Student: The target is a RelE/ParE family toxin from a type II toxin-antitoxin system of Alphaproteobacteria: MWTVLYYNDRVRREIEEWPVGIYADFLRLVEWLEAEGLDLRMPHSRAMSGGLFELRCKGPEGIGRAFYCTQVGRELVILHSIVKKSQATPDRDLKLARRRLKEVQS

The starting nanobody, numbered sequentially, is: EVQLVESGGGLVQPGGSLRLSCAASGFTFSGAFLSWVRQAPGKGLEWVAVISLSGDYIDYVDSVKGRFTISRDNAKKSLYLQMNSLRAEDTAVYYCARAFFSVSPRNKPNPGVRGQGTLVTVSS

In silico complex, binder last:
């Protein structure tokens, strides 16, 4: 079983403020992450280069993405999140997630 | 590279006070939750206190409430633990660590300890 953690309180607050349908889907997918870890795959999770993963949340209000990585001891750290209306993730959000990934795994 | 260096421990009599310090580097200090954990002789790690980025969220283990005060100075990238009314059961090696909140509240793990810690001995 895996433990799913928030990078900091701001990440926790931002996800908890997601529209309710998207947030409910996030909590459901976290339960799957806790059970399956890195075995969770598309359409629910996508592996990105450099050890970054994308949890793919969806509700009637739109689409949410939660970026995460692993750390030792069967832990997954949610690094950053966005709510978006399109498939593309802005470069600034990807850069933030990758910076936080480096901090967690350093 | 993440580094956390503890200092300020020593020998103190029951009822006495100590102030522990932690110098942090290698991560965004102002964006992180920070904690103190301790390990008494022959025991496992015990979480002691946690503080948020702005200091607006602070929590303690029940056994130290009212006696210990956690604080931080983001400009100096430093974390502090003021320990008053010390008791023999406070004897431990104290570590500072970066803390993470669990998405599932029942599964709140201790943060990874990285430093050597600082020994606090409370004895007559």
């Amino acid at each position: 079983m895996w433990t799913v953690l928030y990078y900091n309180d701001r990440v926790r607050r931002e996800i908890e403020e997601w529209p309710v349908g998207i947030y409910a889907d996030f909590l459901r997918l976290v339960e799957w992450l806790e059970a399956e870890g890195l075995d969770l795959r598309m359409p629910h999770s996508r592996a990105m280069s450099g050890g970054l993963f994308e949890l793919r949340c969806k509700g009637p209000e739109g689409i949410g993405r939660a970026f995460y990585c692993t750390q030792v001891g069967r832990e997954l750290v949610i690094l950053h999140s966005i709510v978006k209306k399109s498939q593309a993730t802005p470069d600034r959000d990807l850069k933030l997630a990758r910076r936080r990934l480096k901090e967690v795994q350093s | 590279e993440v580094q956390l260096v503890e200092s300020g421990g020593g020998l103190v009599q029951p009822g006495g006070s100590l102030r522990l310090s932690c110098a942090a580097s290698g991560f965004t200090f102002s964006g992180a939750f920070l904690s103190w954990v301790r390990q008494a002789p022959g025991k496992g790690l015990e979480w002691v206190a946690v503080i948020s980025l702005s200091g607006d969220y602070i929590d303690y283990v029940d056994s130290v409430k009212g006696r210990f005060t956690i604080s931080r100075d983001n400009a100096k990238k430093s974390l502090y633990l003021q320990m008053n009314s010390l008791r023999a059961e406070d004897t431990a090696v104290y570590y500072c660590a970066r803390a993470f909140f669990s998405v599932s509240p029942r599964n709140k793990p201790n943060p990874g300890v990285r430093g050597q810690g600082t020994l606090v001995t409370v004895s007559s």

All structures and effects here are model predictions, untested by experiment.

The first design is D56R+F100I. Binder Asp56 in CDR2 forms a salt bridge with target Arg13, and Phe100 in CDR3 rests against target Leu5, Tyr7 and Val77. What happens?

Tutor: It is predicted to bind more weakly, with no reliable placement on the target. Arg56 may repel target Arg13, and isoleucine may cover less surface than the ring.

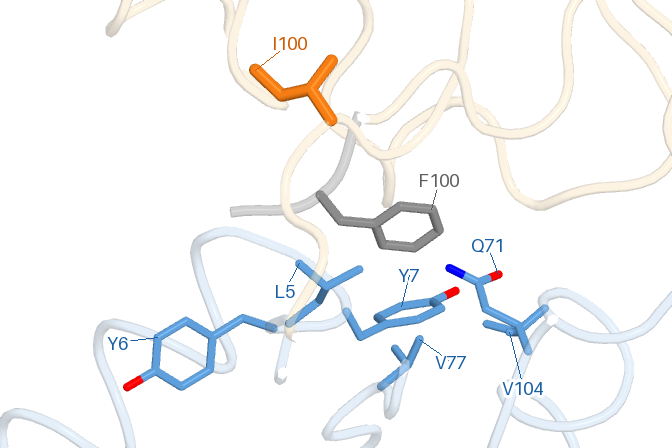
F100I overlaid on the earlier pose, with the old side chain gray, the new one orange, and target residues including Leu5, Tyr7 and Val77 blue. Here and below, any dashes link polar atoms that lie close in one sampled model; the description keeps to bonds found in a majority of the models.

Student: What about F101I+S104Y in CDR3? Phe101 pairs backbones with target Tyr6, and Ser104 hydrogen-bonds to target Glu34.

Tutor: This is expected to reduce affinity, and the binding mode becomes uncertain. Tyrosine may be too bulky to reproduce serine's bond.

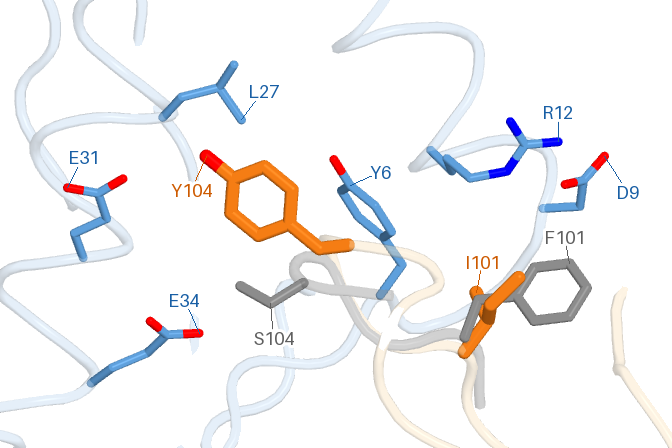
F101I+S104Y near target Tyr6, Arg12 and Glu34.

Student: Next is F33A+L53D+F100Y. Phe33 in CDR1 touches target Asn8 and Asp9, Leu53 in CDR2 has no lasting contact, and Phe100 covers target Leu5, Tyr7 and Val77.

Tutor: This design is expected to be a much stronger binder and becomes the parent sequence. Ala33 gives up the ring's contacts, but Asp53 hydrogen-bonds to target Asn8 and the Asp9 backbone, despite the nearby like charge. Tyr100 keeps the packing, and binder Asn107 gains a bond to target Arg12. Polar partners may suit this patch better, though no mutation can be credited alone.

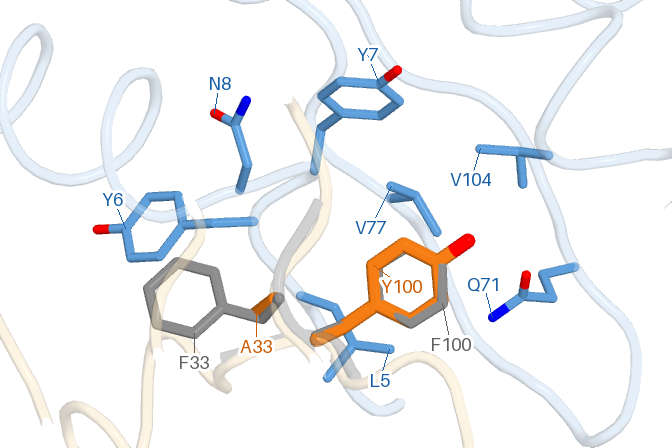
F33A+F100Y near target Leu5, Tyr7 and Asn8.

Student: And S102V+V103F? Ser102 grazes target residues 4 to 6. Val103 pairs backbones with target Val4 and nestles among Val4, Tyr6, Phe26 and Val30.

Tutor: It is predicted to bind far more weakly, and no dependable complex emerges. Phenylalanine may overfill the hydrophobic pocket between the target's strand and helix.

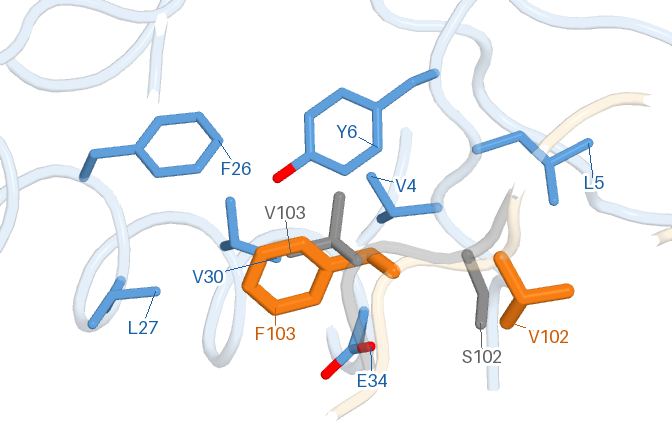
S102V+V103F near target Val4, Phe26 and Val30.

Student: How about Y100R+S102R? Tyr100 lies on target Leu5, Tyr7 and Val77, while Ser102 only skims the target strand.

Tutor: The pair is expected to enhance affinity and joins the parent sequence. Arg100 lies along target Leu5, Tyr6 and Tyr7 and hydrogen-bonds to the Tyr7 backbone, while Arg102 covers target Thr3 and Leu5. Binder Asp53 gains a salt bridge to target Arg13, although CDR1 lets go of target Glu103. Arginine plausibly suits this strand by combining a long packing surface with a polar tip.

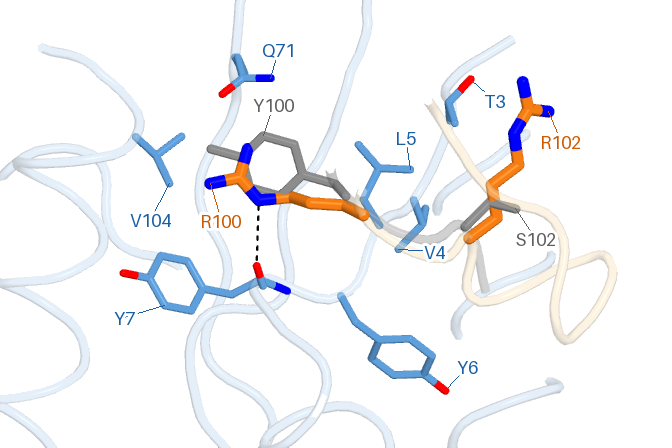
Y100R+S102R near target Thr3, Leu5 and Tyr7.

Student: What does G31D+R100I do? Gly31 in CDR1 pairs backbones with target Asp9, and Arg100 has the contacts just described.

Tutor: A weaker binder is expected. Asp31 adds contacts with target Arg10, but Ile100 packs only against target Leu5, and binder Arg98, Asn107 and Asn110 lose their links to target Glu103, Arg12 and Glu75. The losses apparently outweigh the gains.

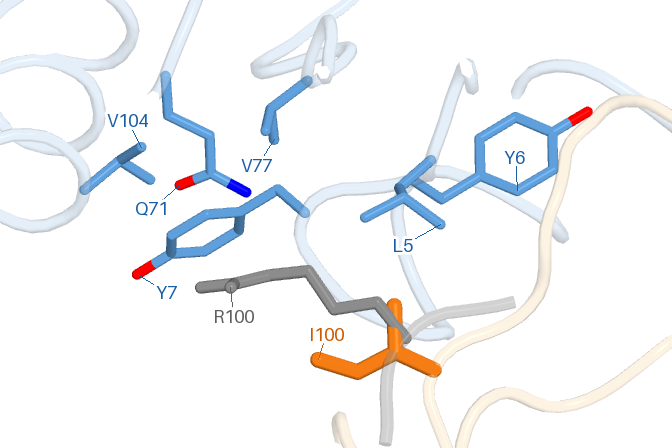
R100I near target Leu5, Tyr6 and Tyr7.

Student: Consider S30M+S52Y+V103I. Ser30 in CDR1 has no stable partner, Ser52 in CDR2 brushes target Asp9 and Arg12, and Val103 occupies the hydrophobic pocket.

Tutor: These are expected to reduce affinity sharply, leaving no trustworthy pose. The pocket may resist even one extra carbon, though crowding by Tyr52 could also be responsible.

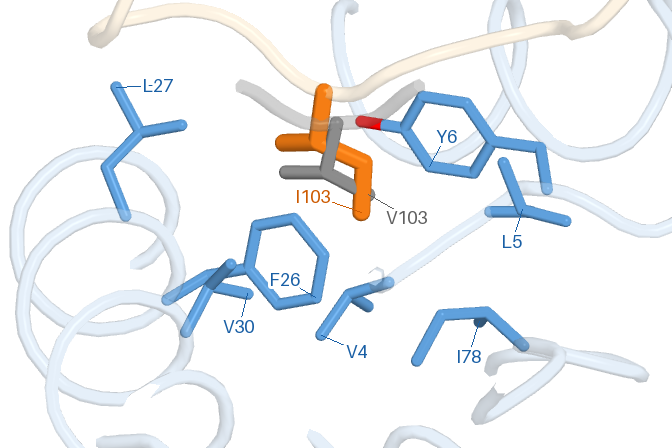
V103I near target Tyr6, Phe26 and Val30.

Student: And A33Y+F101H? Ala33 scarcely reaches target Asp9. Phe101 leans on target Asp9 and Arg12, besides pairing with Tyr6.

Tutor: The design is predicted to bind much more weakly. Tyr33 hydrogen-bonds to target Asp9, but binder Asp53 loses its backbone bond and packing there. His101 keeps the strand pairing yet also leaves target Asp9. The new bond may displace more useful contacts.

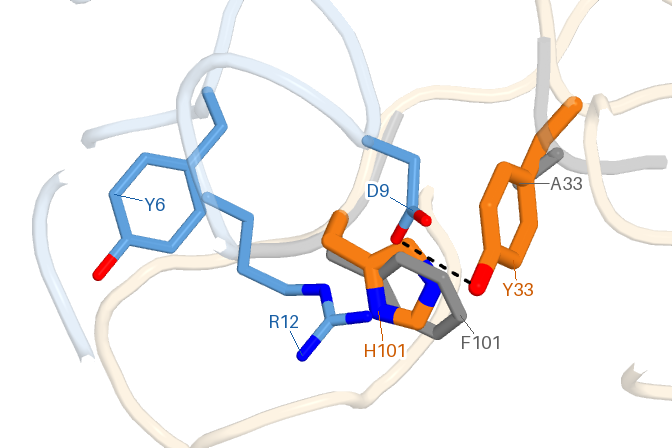
A33Y+F101H near target Tyr6, Asp9 and Arg12.

Student: What of N107E+N110D in CDR3? Asn107 hydrogen-bonds to target Arg12, while Asn110 touches target Leu5 and bonds to Glu75.

Tutor: It is expected to be a far weaker binder, with its position unresolved. Asp110 cannot donate the amide's hydrogen bond and probably repels target Glu75.

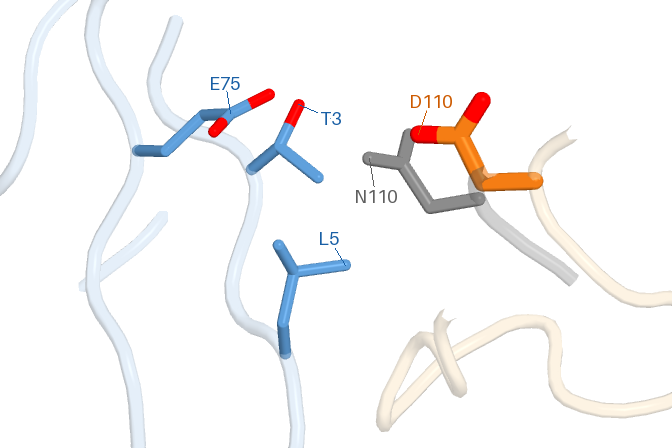
N110D near target Thr3, Leu5 and Glu75.

Student: How does D53T+R100A fare? Asp53 sits against target Asp9 and forms a salt bridge with Arg13. Arg100 runs along target Leu5 to Tyr7, bonding to the backbone.

Tutor: A large reduction in affinity is expected, and the nanobody has no settled placement. Threonine lacks the charge for the salt bridge and alanine is too short to span the strand, so two anchors are probably lost together.

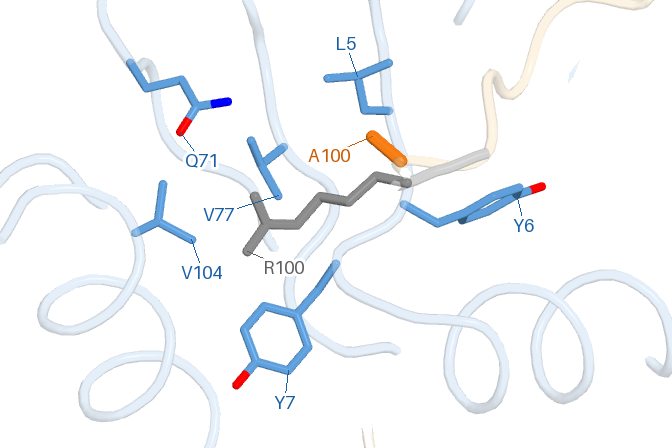
R100A near target Leu5, Tyr6 and Tyr7.

Student: Next is A32Y+S54N. Ala32 in CDR1 grazes target Asp9, and Ser54 in CDR2 makes no consistent contact.

Tutor: It is predicted to bind more tightly and becomes the parent sequence. Tyr32 lightly touches target Tyr7, Asp9 and Glu103, and Asn54 just reaches target Arg13. Target Arg12 trades its bond with binder Asn107 for a salt bridge with binder Asp56. That exchange may help, since the faint direct contacts explain little.

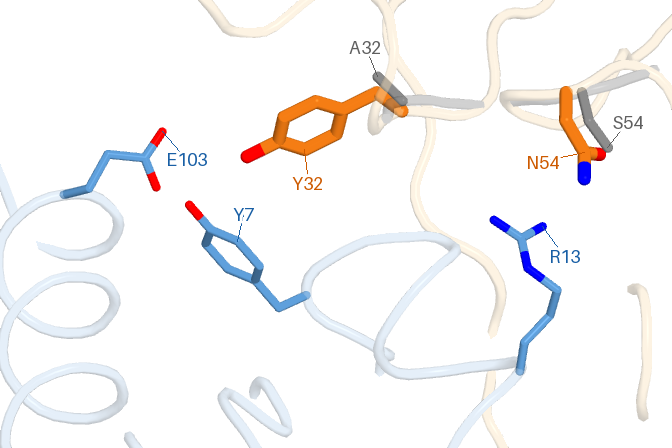
A32Y+S54N near target Tyr7, Arg13 and Glu103.

Student: What about R100L+N110S? Arg100 covers target Leu5 and Tyr7 and bonds to the Tyr7 backbone. Asn110 meets target Leu5 and Glu75.

Tutor: This one is expected to be a weaker binder. Leu100 retains only target Leu5, and Ser110 hardly reaches its partners. Both shorter side chains lose a hydrogen bond, which likely contributes.

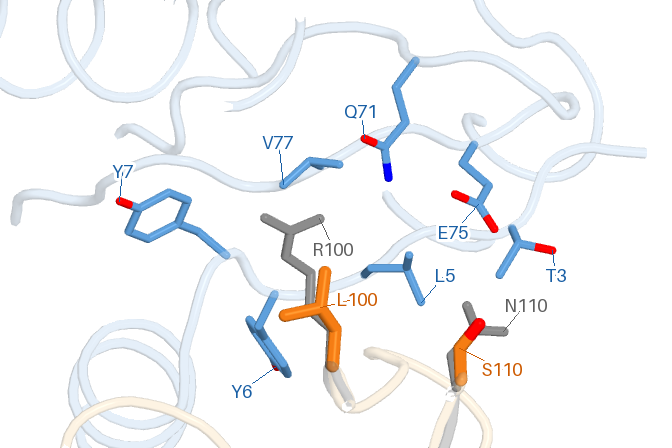
R100L+N110S near target Leu5, Tyr7 and Glu75.

Student: And S30N+F101V+R102G? Ser30 brushes target Arg10, Phe101 pairs with target Tyr6 and leans on Asp9 and Arg12, and Arg102 covers target Thr3 and Leu5.

Tutor: It is predicted to bind far more weakly. The pose shifts, with Gly102 taking over the pairing with target Tyr6 and Val101 moving onto target Leu5. Binder Gly31 and Arg100 lose their bonds to the target backbone. The larger side chains may have held CDR3 in register.

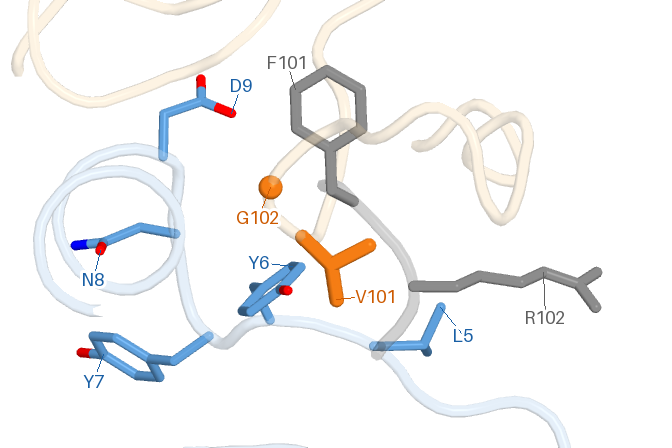
F101V+R102G near target Leu5, Tyr6 and Asp9, with the old binder overlaid on the new pose.

Student: Consider R100W+N107F. Arg100 holds target Leu5 and Tyr7, while Asn107 now only skims target Arg12.

Tutor: The pair is expected to reduce affinity greatly. Trp100 spreads over target Leu5, Tyr6, Tyr7 and Val77 but makes no backbone bond, and Phe107 finds no lasting partner. Binder Gly31 releases target Asp9, and binder Arg106 ends up near the like charge of target Arg12. Broader packing apparently cannot offset these polar costs.

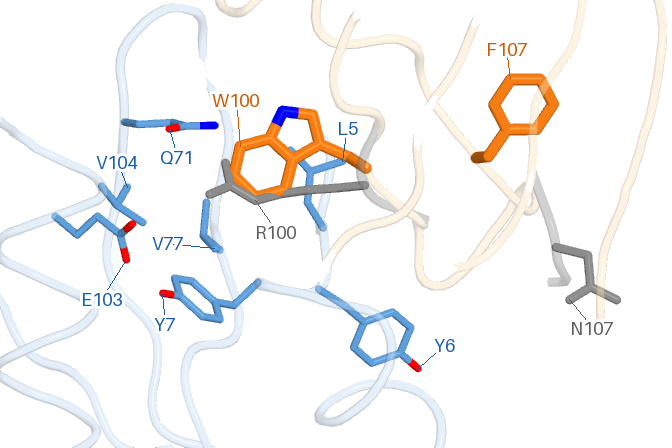
R100W+N107F with target Leu5, Tyr7 and Val77.

Student: What does S52H+N110R do? Ser52 grazes target Asp9 and Arg12, and Asn110 touches target Leu5 and bonds to Glu75.

Tutor: The design is predicted to bind more weakly. Arg110 forms a salt bridge with target Glu75 and His52 hydrogen-bonds to target Arg12, but binder Asp56 loses its bridge to Arg12. Histidine may be displacing a better partner, though the contacts do not clearly explain the result.

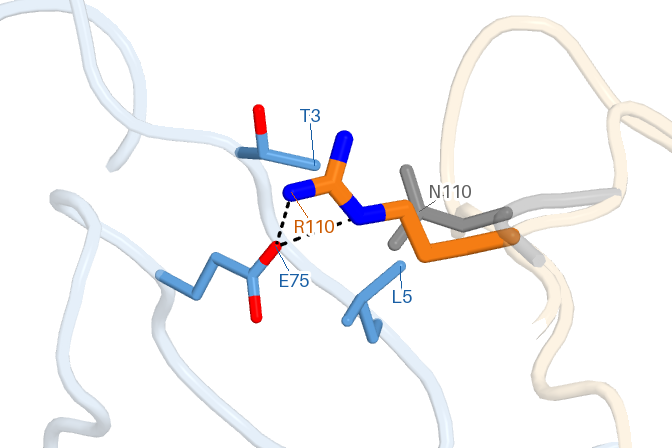
N110R near target Thr3, Leu5 and Glu75.

Student: How about S30R+A33K+D53I? Ser30 and Ala33 lightly touch target Arg10 and Asp9, respectively, and Asp53 engages target Asp9 and Arg13.

Tutor: A much weaker binder is expected, with no reliable binding mode. Removing an acid while adding two positive charges probably suits this arginine-rich helix poorly.

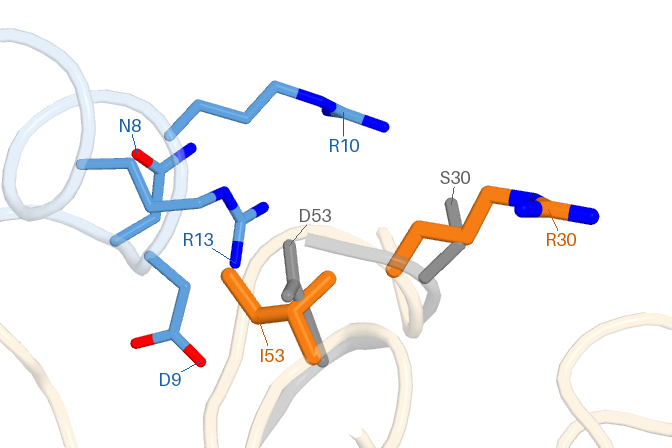
S30R+D53I overlaid on the earlier pose, near target Asp9, Arg10 and Arg13.

Student: And R100I+N110S? Arg100 and Asn110 both rest on target Leu5, and bond to the target's Tyr7 backbone and Glu75, respectively.

Tutor: It is predicted to bind much more weakly. Ile100 keeps only target Leu5, Ser110 disengages, and binder Asp56 loses its bridge to target Arg12. This differs from R100L+N110S only at position 100, so isoleucine's branching near the backbone seems to fit worse than leucine.

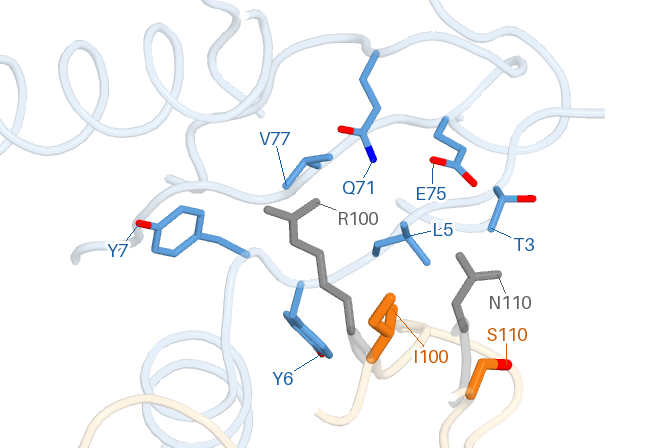
R100I+N110S near target Leu5, Tyr7 and Glu75.

Student: Which design comes out best, and what does this target want?

Tutor: The best carries A32Y+F33A+L53D+S54N+F100R+S102R and is predicted to bind far more tightly than the start: EVQLVESGGGLVQPGGSLRLSCAASGFTFSGYALSWVRQAPGKGLEWVAVISDNGDYIDYVDSVKGRFTISRDNAKKSLYLQMNSLRAEDTAVYYCARARFRVSPRNKPNPGVRGQGTLVTVSS

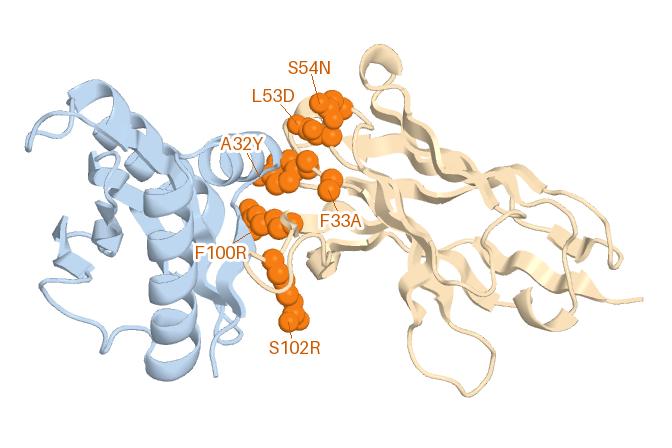
The final complex, with the target pale blue, the binder pale orange and the mutated side chains as orange spheres.

The predictions favor a CDR3 that pairs with the target strand at Val4 and Tyr6. That means a small hydrophobic Val103 in the pocket, a Phe101 ring against target Asp9 and Arg12, and long arginines at 100 and 102, the first also bonding to the target backbone. Binder Asn110 supplies a neutral donor for target Glu75, acidic Asp53 and Asp56 face the target's Arg12 and Arg13, and Gly31 pairs with target Asp9.

They disfavor enlarging binder positions 33, 52 or 103, replacing Arg100 with a hydrophobic residue, removing the CDR2 acids, or placing an acid beside target Glu75. Because the mutations come in groups, these preferences for single positions remain inferences.